Nanobody design against a bacterial addiction module antidote protein

A tyrosine sits in the middle of the helical site on this bacterial addiction module antidote protein, with leucines and a methionine to one side and asparagines and aspartates to the other. The binder is a nanobody (VHH), numbered sequentially along its chain and not by an antibody scheme. All structures here are computed, and effects on binding are inferred from those models, not measured.

Target sequence: MKNHKSTSYEEGLMERLKSPEYAANYLKASLDDGIDNFLNALRDVAKAYSFSHVAKKTKLGRESLYKALSKKGNPSISTLNNVLHSVGLKLSVESK

Starting nanobody: QVQLQESGGGLVQPGGSLRLSCAASGTLSGLFSLGWYRQAPGKERELVASIFLLGLTSYAESVEGRFTISRDNVKNTLYLQMNSLKPEDTAMYYCRDNYHKSWGQGTQVTVSS

The two are predicted to dock like this:
Amino acid sequence: MKNHKSTSYEEGLMERLKSPEYAANYLKASLDDGIDNFLNALRDVAKAYSFSHVAKKTKLGRESLYKALSKKGNPSISTLNNVLHSVGLKLSVESK
Amino acid sequence: QVQLQESGGGLVQPGGSLRLSCAASGTLSGLFSLGWYRQAPGKERELVASIFLLGLTSYAESVEGRFTISRDNVKNTLYLQMNSLKPEDTAMYYCRDNYHKSWGQGTQVTVSS
């Protein structure tokens, strides 16, 4: 009897989003369209690592994390830095 | 390389509907968010709608509630359902792959009586 592989478009995306290089490129591309799009993309990355994992590493409540990454969220730079660090990323600046 | 082809534009009366399609071809690995932009004569291109990797959507305030972005992952096709069209929606519409910064050729939408 064959095991059916559990395959879905979303499961494949979740695995890719756990690659720090892929996630970094996704976030950079999304930021070109503005902060709201960046936060939407960061929510995808946080979902891939799970909100429980990110909340635990950042010492935020899960609801606070969700609110910070919502469409209308305005996280502090400290919160943003901690969230990025929890998923293997860091803030940086580059020249244009 | 990813190539984008828009279709579905046309002439429609106010209050009407159109469905735009954007077929993506070429190498699709690494696609990120996809979006629809529009440009009216004499104006700058503006973001209309985005769909993110895990399905979250985002809309410009001027079209929220009237337009719906969606994606068919099997056909690698992006859609924009436009309802309750107004004359101010008249523009050339473009789809864009955010990772590769690719633009399509555009499809004209004209809303007039």

That central tyrosine is the target's Y26. In the starting model, binder F32 in CDR1 lies against it and target Y22, N25 and A29. In CDR2, L53 and L54 cover the greasy patch around target L13, M14 and L17, while F52 rests on target N37 and N40. Binder Y37 in the framework and K101 in CDR3 pair with target D33 and D32, respectively. Each mutant is made from, and compared with, the template: the best design up to that point.

1. L31I+L34T is predicted to leave binding about the same. In CDR1, L31 only grazes target Y22, and neither I31 nor either residue at 34 holds a steady contact. Binder S33 gains target Y26 while F32 loses target N25 and A29, changes that may offset each other. The template stays.

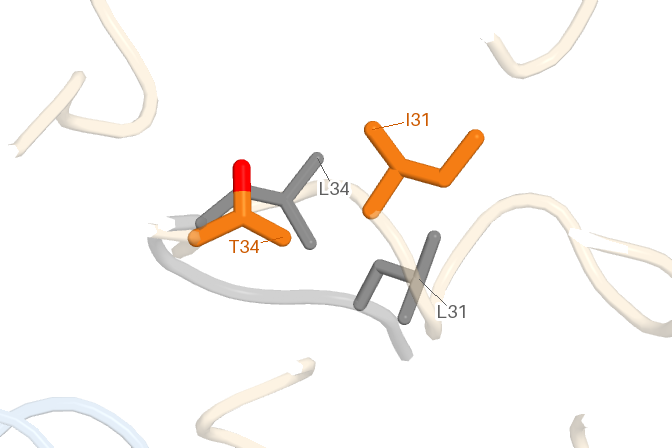
L31I+L34T with the old binder laid onto the new pose, old side chains gray and new ones orange; target residues, blue in close-ups, are too distant to be drawn here. Throughout, dashed lines are the polar contacts of just the one model drawn; the text follows the consensus of the predictions, so the two can differ.

2. S50G+L53M is expected to reduce affinity sharply and is dropped. In the template's CDR2, S50 brushes target N37, while L53 nestles among target L13, L17, Y22 and Y26 and hydrogen-bonds through its backbone to Y26 and D44. The mutant cannot be placed reliably, so neither the flexible glycine nor the longer methionine can be singled out.

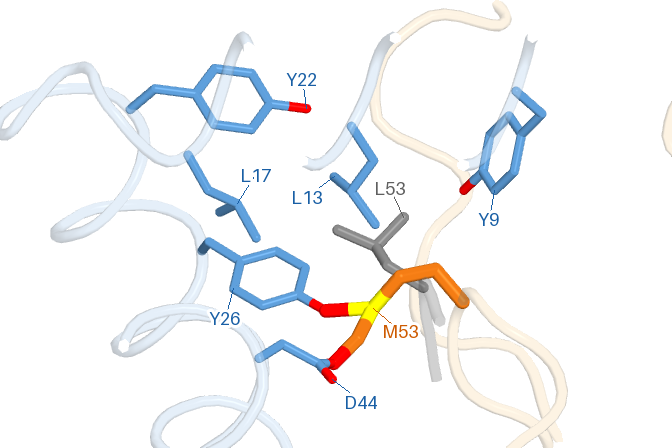
L53M with target Y9, L13, L17, Y22, Y26 and D44.

3. N98G is predicted to boost binding and becomes the template. In CDR3, N98 lies against target A29 and hydrogen-bonds to its backbone. G98 hardly reaches A29, and binder F32 loses that contact too. Lost contacts do not explain a gain, though glycine may relieve crowding or ease the loop's turn.

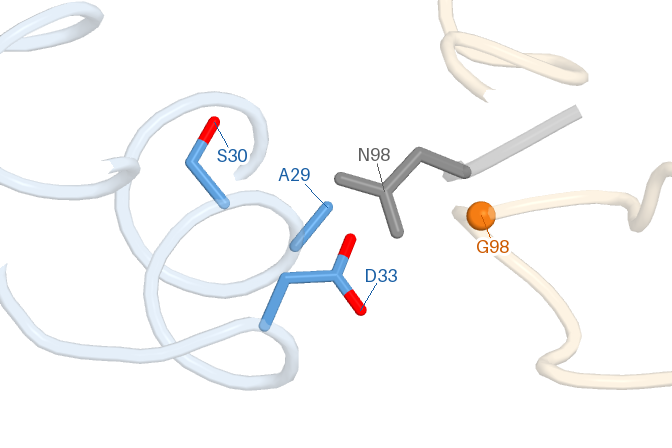
N98G with target A29, S30 and D33.

4. With G30W+Y99W, affinity is expected to be enhanced, and both mutations carry forward. In CDR1, G30 offers only a backbone hydrogen bond to target Y22; W30 bonds instead to target Y9 and rests against Y9 and R16. In CDR3, W99 keeps the tyrosine's contact with target N25 and adds Y22. The broad indole rings plausibly bury more surface, but their shares cannot be separated.

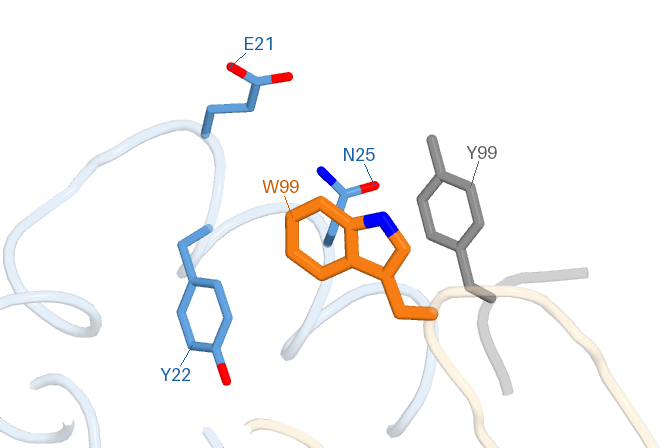
Y99W with target E21, Y22 and N25.

5. F52I+L53Y is predicted to diminish binding severely and is discarded. In the template, F52 spans target N37, N40 and A41, and L53 fits against target Y22 and Y26. The mutant yields no trustworthy pose. Removing a flat ring at 52 while adding a bulky one at 53 may spoil the fit of CDR2.

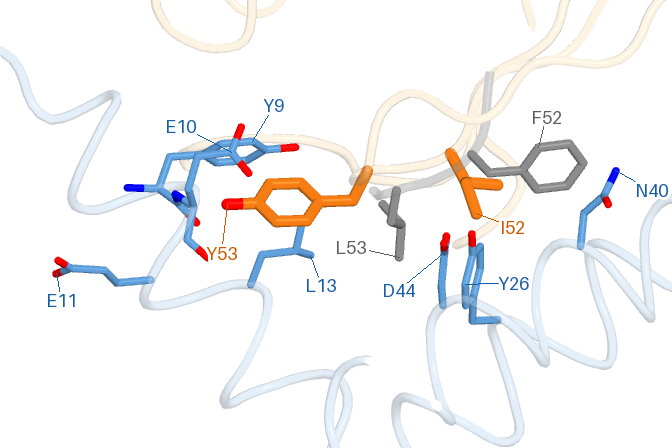
L53Y+F52I laid onto the earlier design's pose, with target Y9, E10, E11, L13, Y26, N40 and D44.

6. A large reduction in affinity is expected for L31R+L56I, so the template stands. L31 now lies against target Y22, and R31 keeps only a backbone hydrogen bond there. In CDR2, I56 meets target R43 where L56 met N40, and binder W99 also loses Y22. Poorer nonpolar cover of that tyrosine may contribute.

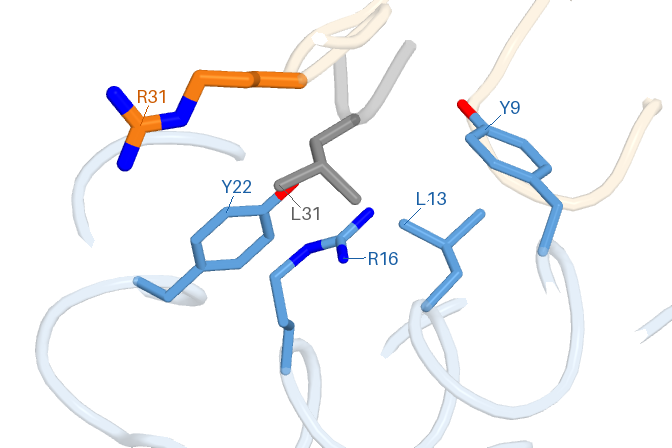
L31R with target Y9, L13, R16 and Y22.

7. L31M+F52W is predicted to diminish binding greatly and is not kept. It replaces the leucine on target Y22 and the phenylalanine on target N37, N40 and A41, and the resulting pose is too uncertain to read. Tryptophan may be too large for its site, though the methionine could also matter.

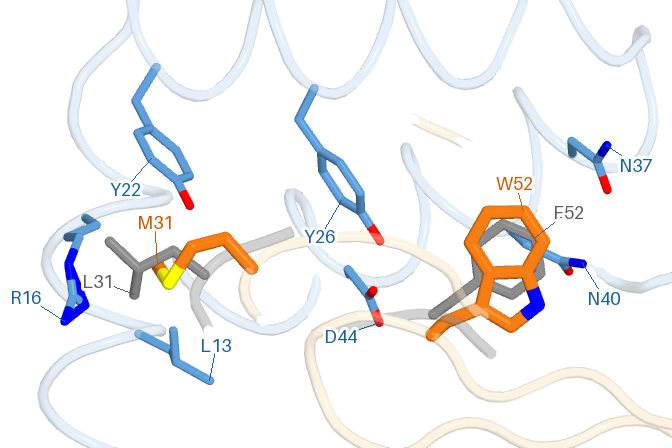
F52W+L31M with target L13, R16, Y22, Y26, N37, N40 and D44.

8. S33V+W99Y is expected to enhance affinity, making it the new template. In CDR1, S33 skims target Y26, and V33 has no steady contact. Restoring Y99 keeps target N25 but gives up Y22, so that extra tryptophan contact appears dispensable. The contacts do not account for the gain; valine, which favors extended backbone, might steady the base of CDR1.

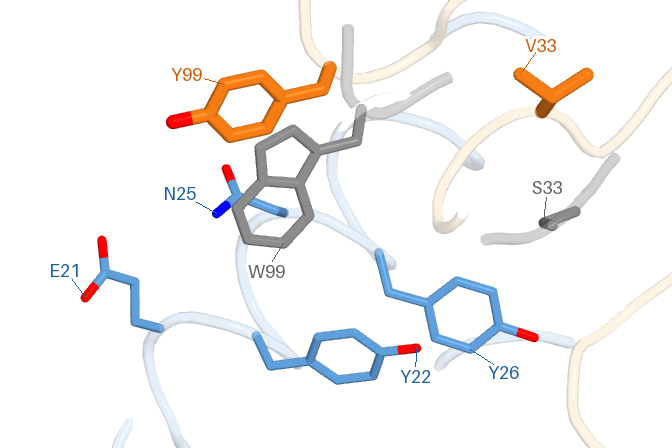
W99Y+S33V with target E21, Y22, N25 and Y26.

9. Binding is predicted to diminish with F52Y, which is set aside. The tyrosine still rests on target N37 and N40 and adds a hydrogen bond to N37, but it loses A41. As the only change, the hydroxyl seems to cost more in fit or desolvation than its bond repays.

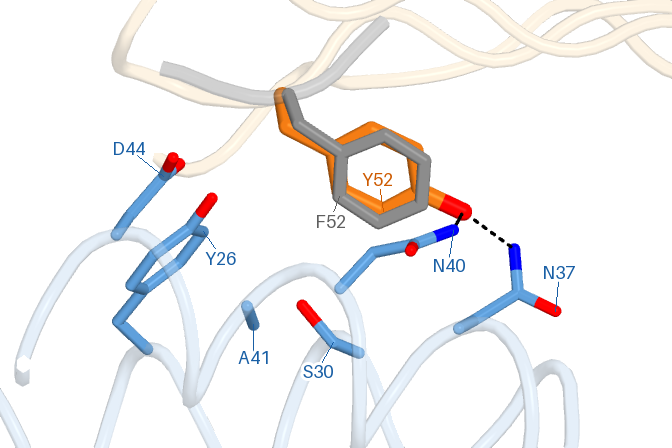
F52Y with target Y26, S30, N37, N40, A41 and D44.

10. F32Y+F52L is expected to reduce affinity greatly and is rejected. Y32 retains the phenylalanine's partners, target Y22, N25, Y26 and A29, while L52 trades target N37 for Y26. The pose shifts: binder V33 gains target A29 and S30, but L53 loses its backbone bond to target D44, and L34 and Y37 lose packing against target Y26 and D33. Either mutation could drive the movement.

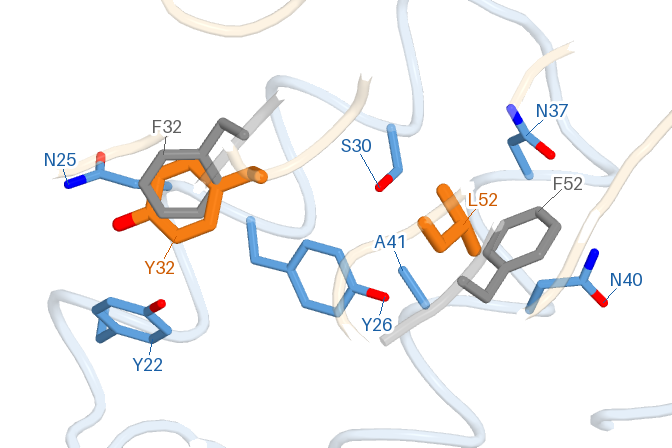
F52L+F32Y with target Y22, N25, Y26, S30, N37, N40 and A41.

11. F32L+K101P is predicted to diminish binding, leaving the template unchanged. L32 still meets target Y22, N25 and Y26 but falls short of A29. Proline at 101 gives up the lysine's packing and salt bridge with target D32. Both the smaller side chain and the lost charge are plausible costs.

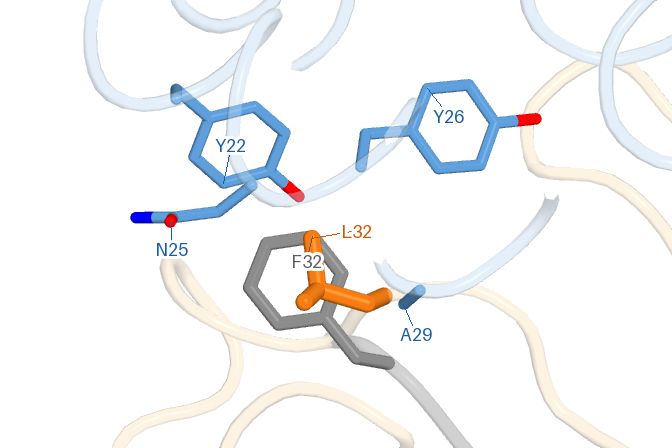
F32L with target Y22, N25, Y26 and A29.

12. For F52H+L53V, expected affinity is much reduced, and the pair is dropped. H52 leaves target N37, N40 and A41 for Y26 and S30, hydrogen-bonding to the latter. V53 meets target Y9 in place of the leucine's pocket and backbone bonds. The pose shifts, and binder S50 replaces Y37 in bonding to target D33. The new polar contacts apparently cannot make up for a displaced CDR2.

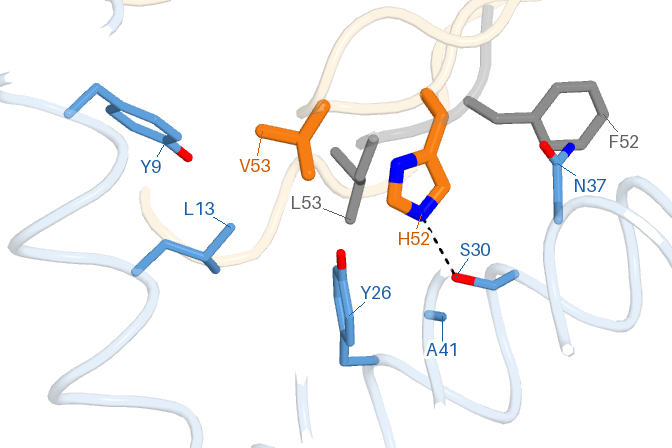
F52H+L53V, the old binder laid onto the new pose, with target Y9, L13, Y26, S30, N37 and A41.

13. R96V alone is predicted to diminish binding steeply and is not adopted. In the template, R96 in CDR3 forms a salt bridge with target D32, whereas valine has no steady partner. Binder K101 loses its bridge to D32 as well, and L34 and Y37 lose packing, despite new contacts from V33 and Y99. The long, charged arginine probably helps hold this edge of the interface together.

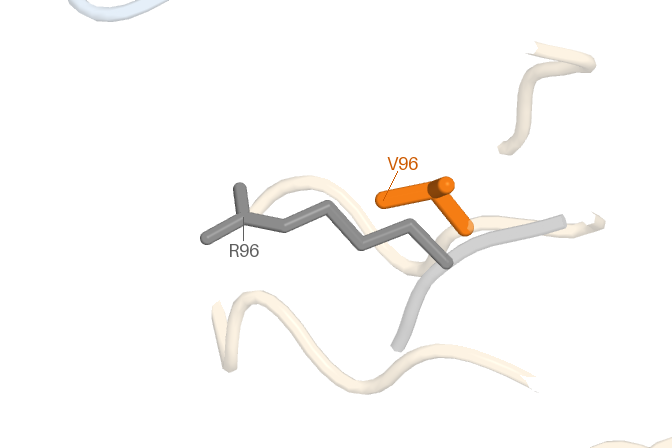
R96V with the old binder laid onto the new pose and no target residue near enough to draw.

14. L53I+G98T is expected to reduce affinity, so the template is retained. I53 keeps the leucine's contacts and backbone bonds and adds target L17, and T98 presses against target A29. However, binder L54 loses target L13, and R96 loses its bridge to target D32. A cost from refilling position 98 would agree with mutant 3, but isoleucine may share responsibility.

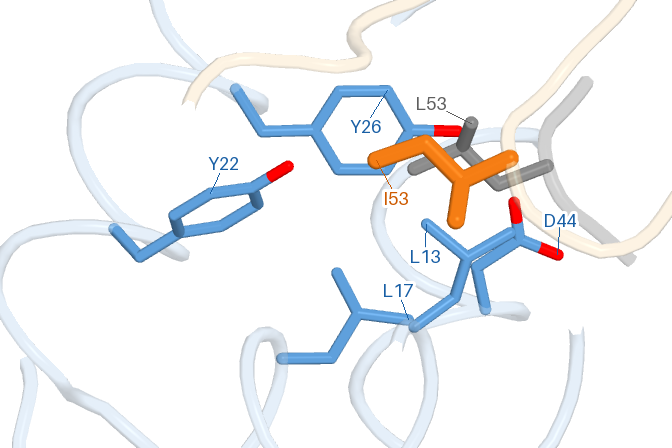
L53I with target L13, L17, Y22, Y26 and D44.

15. Predicted binding is strongly diminished by L31A+L54I, and neither mutation is kept. A31 gives up target Y22 and only grazes L13. I54 holds target M14, L17 and D44 but loses the leucine's reach to L13 and K47. The bridge from binder R96 to target D32 also goes. A shorter side chain and an earlier-branching one probably cover this nonpolar surface less well.

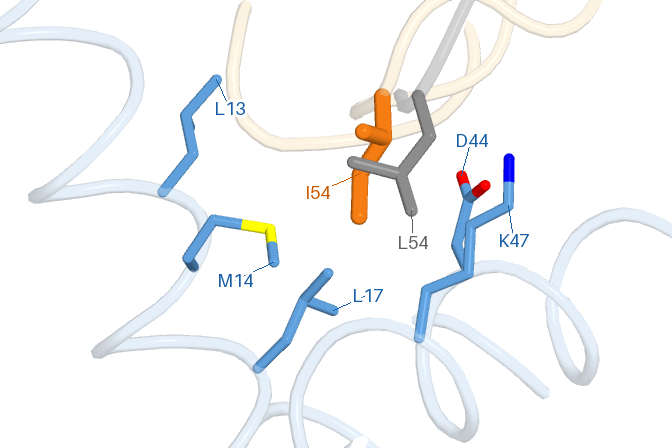
L54I with target L13, M14, L17, D44 and K47.

16. T27V+F52N is expected to reduce affinity drastically and is discarded. Position 27 in CDR1 has no steady contact before or after. N52 only skims target Y26, N40 and D44, and binder L53 and L54 both lose their backbone bonds to D44. This suggests that the F52 ring props up the neighboring loop, although T27V is not tested separately.

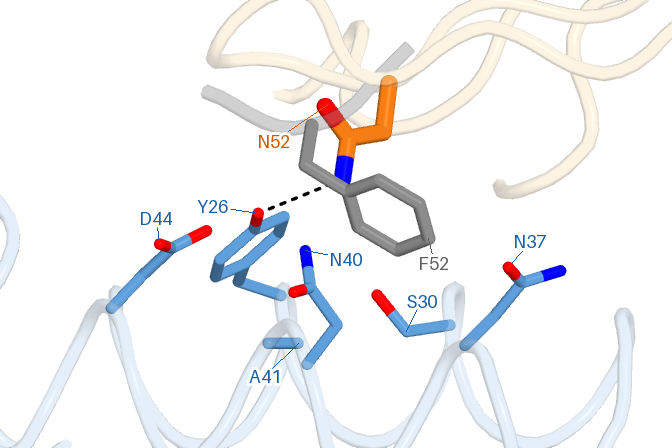
F52N with target Y26, S30, N37, N40, A41 and D44.

17. F52T+R96H is predicted to diminish binding, and the template holds. T52 keeps target N40 and hydrogen-bonds to D44 but leaves N37 and A41, while H96 forfeits the bridge to target D32. Binder L56 gains target R43 as L54 loses K47. The new hydrogen bond may help explain why the setback is milder than with R96V.

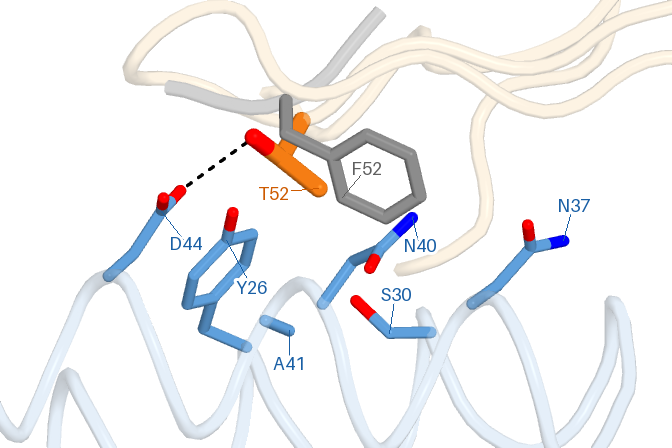
F52T with target Y26, S30, N37, N40, A41 and D44.

18. L53D+R96S is expected to reduce affinity heavily and is rejected. No dependable pose emerges to replace the contacts of L53 with target L13, Y22 and Y26 or of R96 with target D32. A carboxylate should be unwelcome in a greasy pocket beside target D44, and serine cannot form a salt bridge.

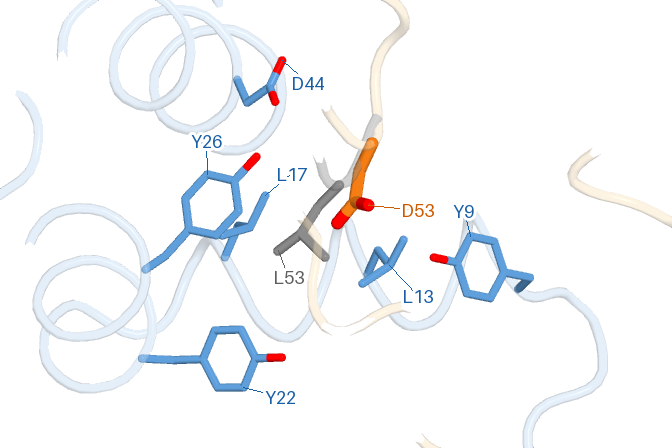
L53D with target Y9, L13, L17, Y22, Y26 and D44.

The best design overall is mutant 8, which differs from the start by G30W+S33V+N98G. It is predicted to bind far better than the starting nanobody, with a confidently modelled interface. None of the three new residues holds a steady target contact in that model, so their benefit may be indirect.

Final nanobody: QVQLQESGGGLVQPGGSLRLSCAASGTLSWLFVLGWYRQAPGKERELVASIFLLGLTSYAESVEGRFTISRDNVKNTLYLQMNSLKPEDTAMYYCRDGYHKSWGQGTQVTVSS

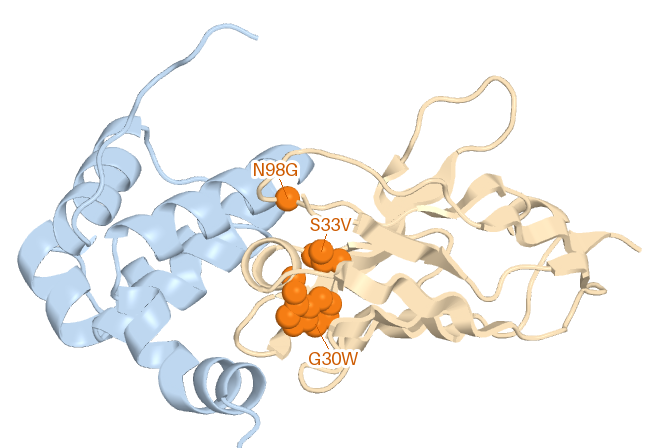
The whole final complex, target pale blue and binder pale orange, with side chains that differ from the start as orange spheres.

The predictions favor a nonpolar core on the binder. L31 covers target Y22, and F32 spans Y22, N25, Y26 and A29. Leucines at 53 and 54 fill the patch from target L13 to Y26 and direct backbone hydrogen bonds to D44. Phenylalanine suits binder position 52, over target N37, N40 and A41: every mutant replacing it fares worse, though only F52Y isolates the position. At the acidic edge, the models favor binder R96 and K101 against target D32, with Y37 hydrogen-bonding to target D33. Glycine is preferred at binder position 98, and tyrosine suffices at 99.

The predictions argue against a hydroxyl on the ring at 52 and against removing the charge at 96. From paired mutations, they also caution against charged or very small residues at 31 and against reshaping L53 or L54. An added hydrogen bond or contact is not in itself a gain here, especially if it comes with a displaced CDR2 or a broken salt bridge to target D32.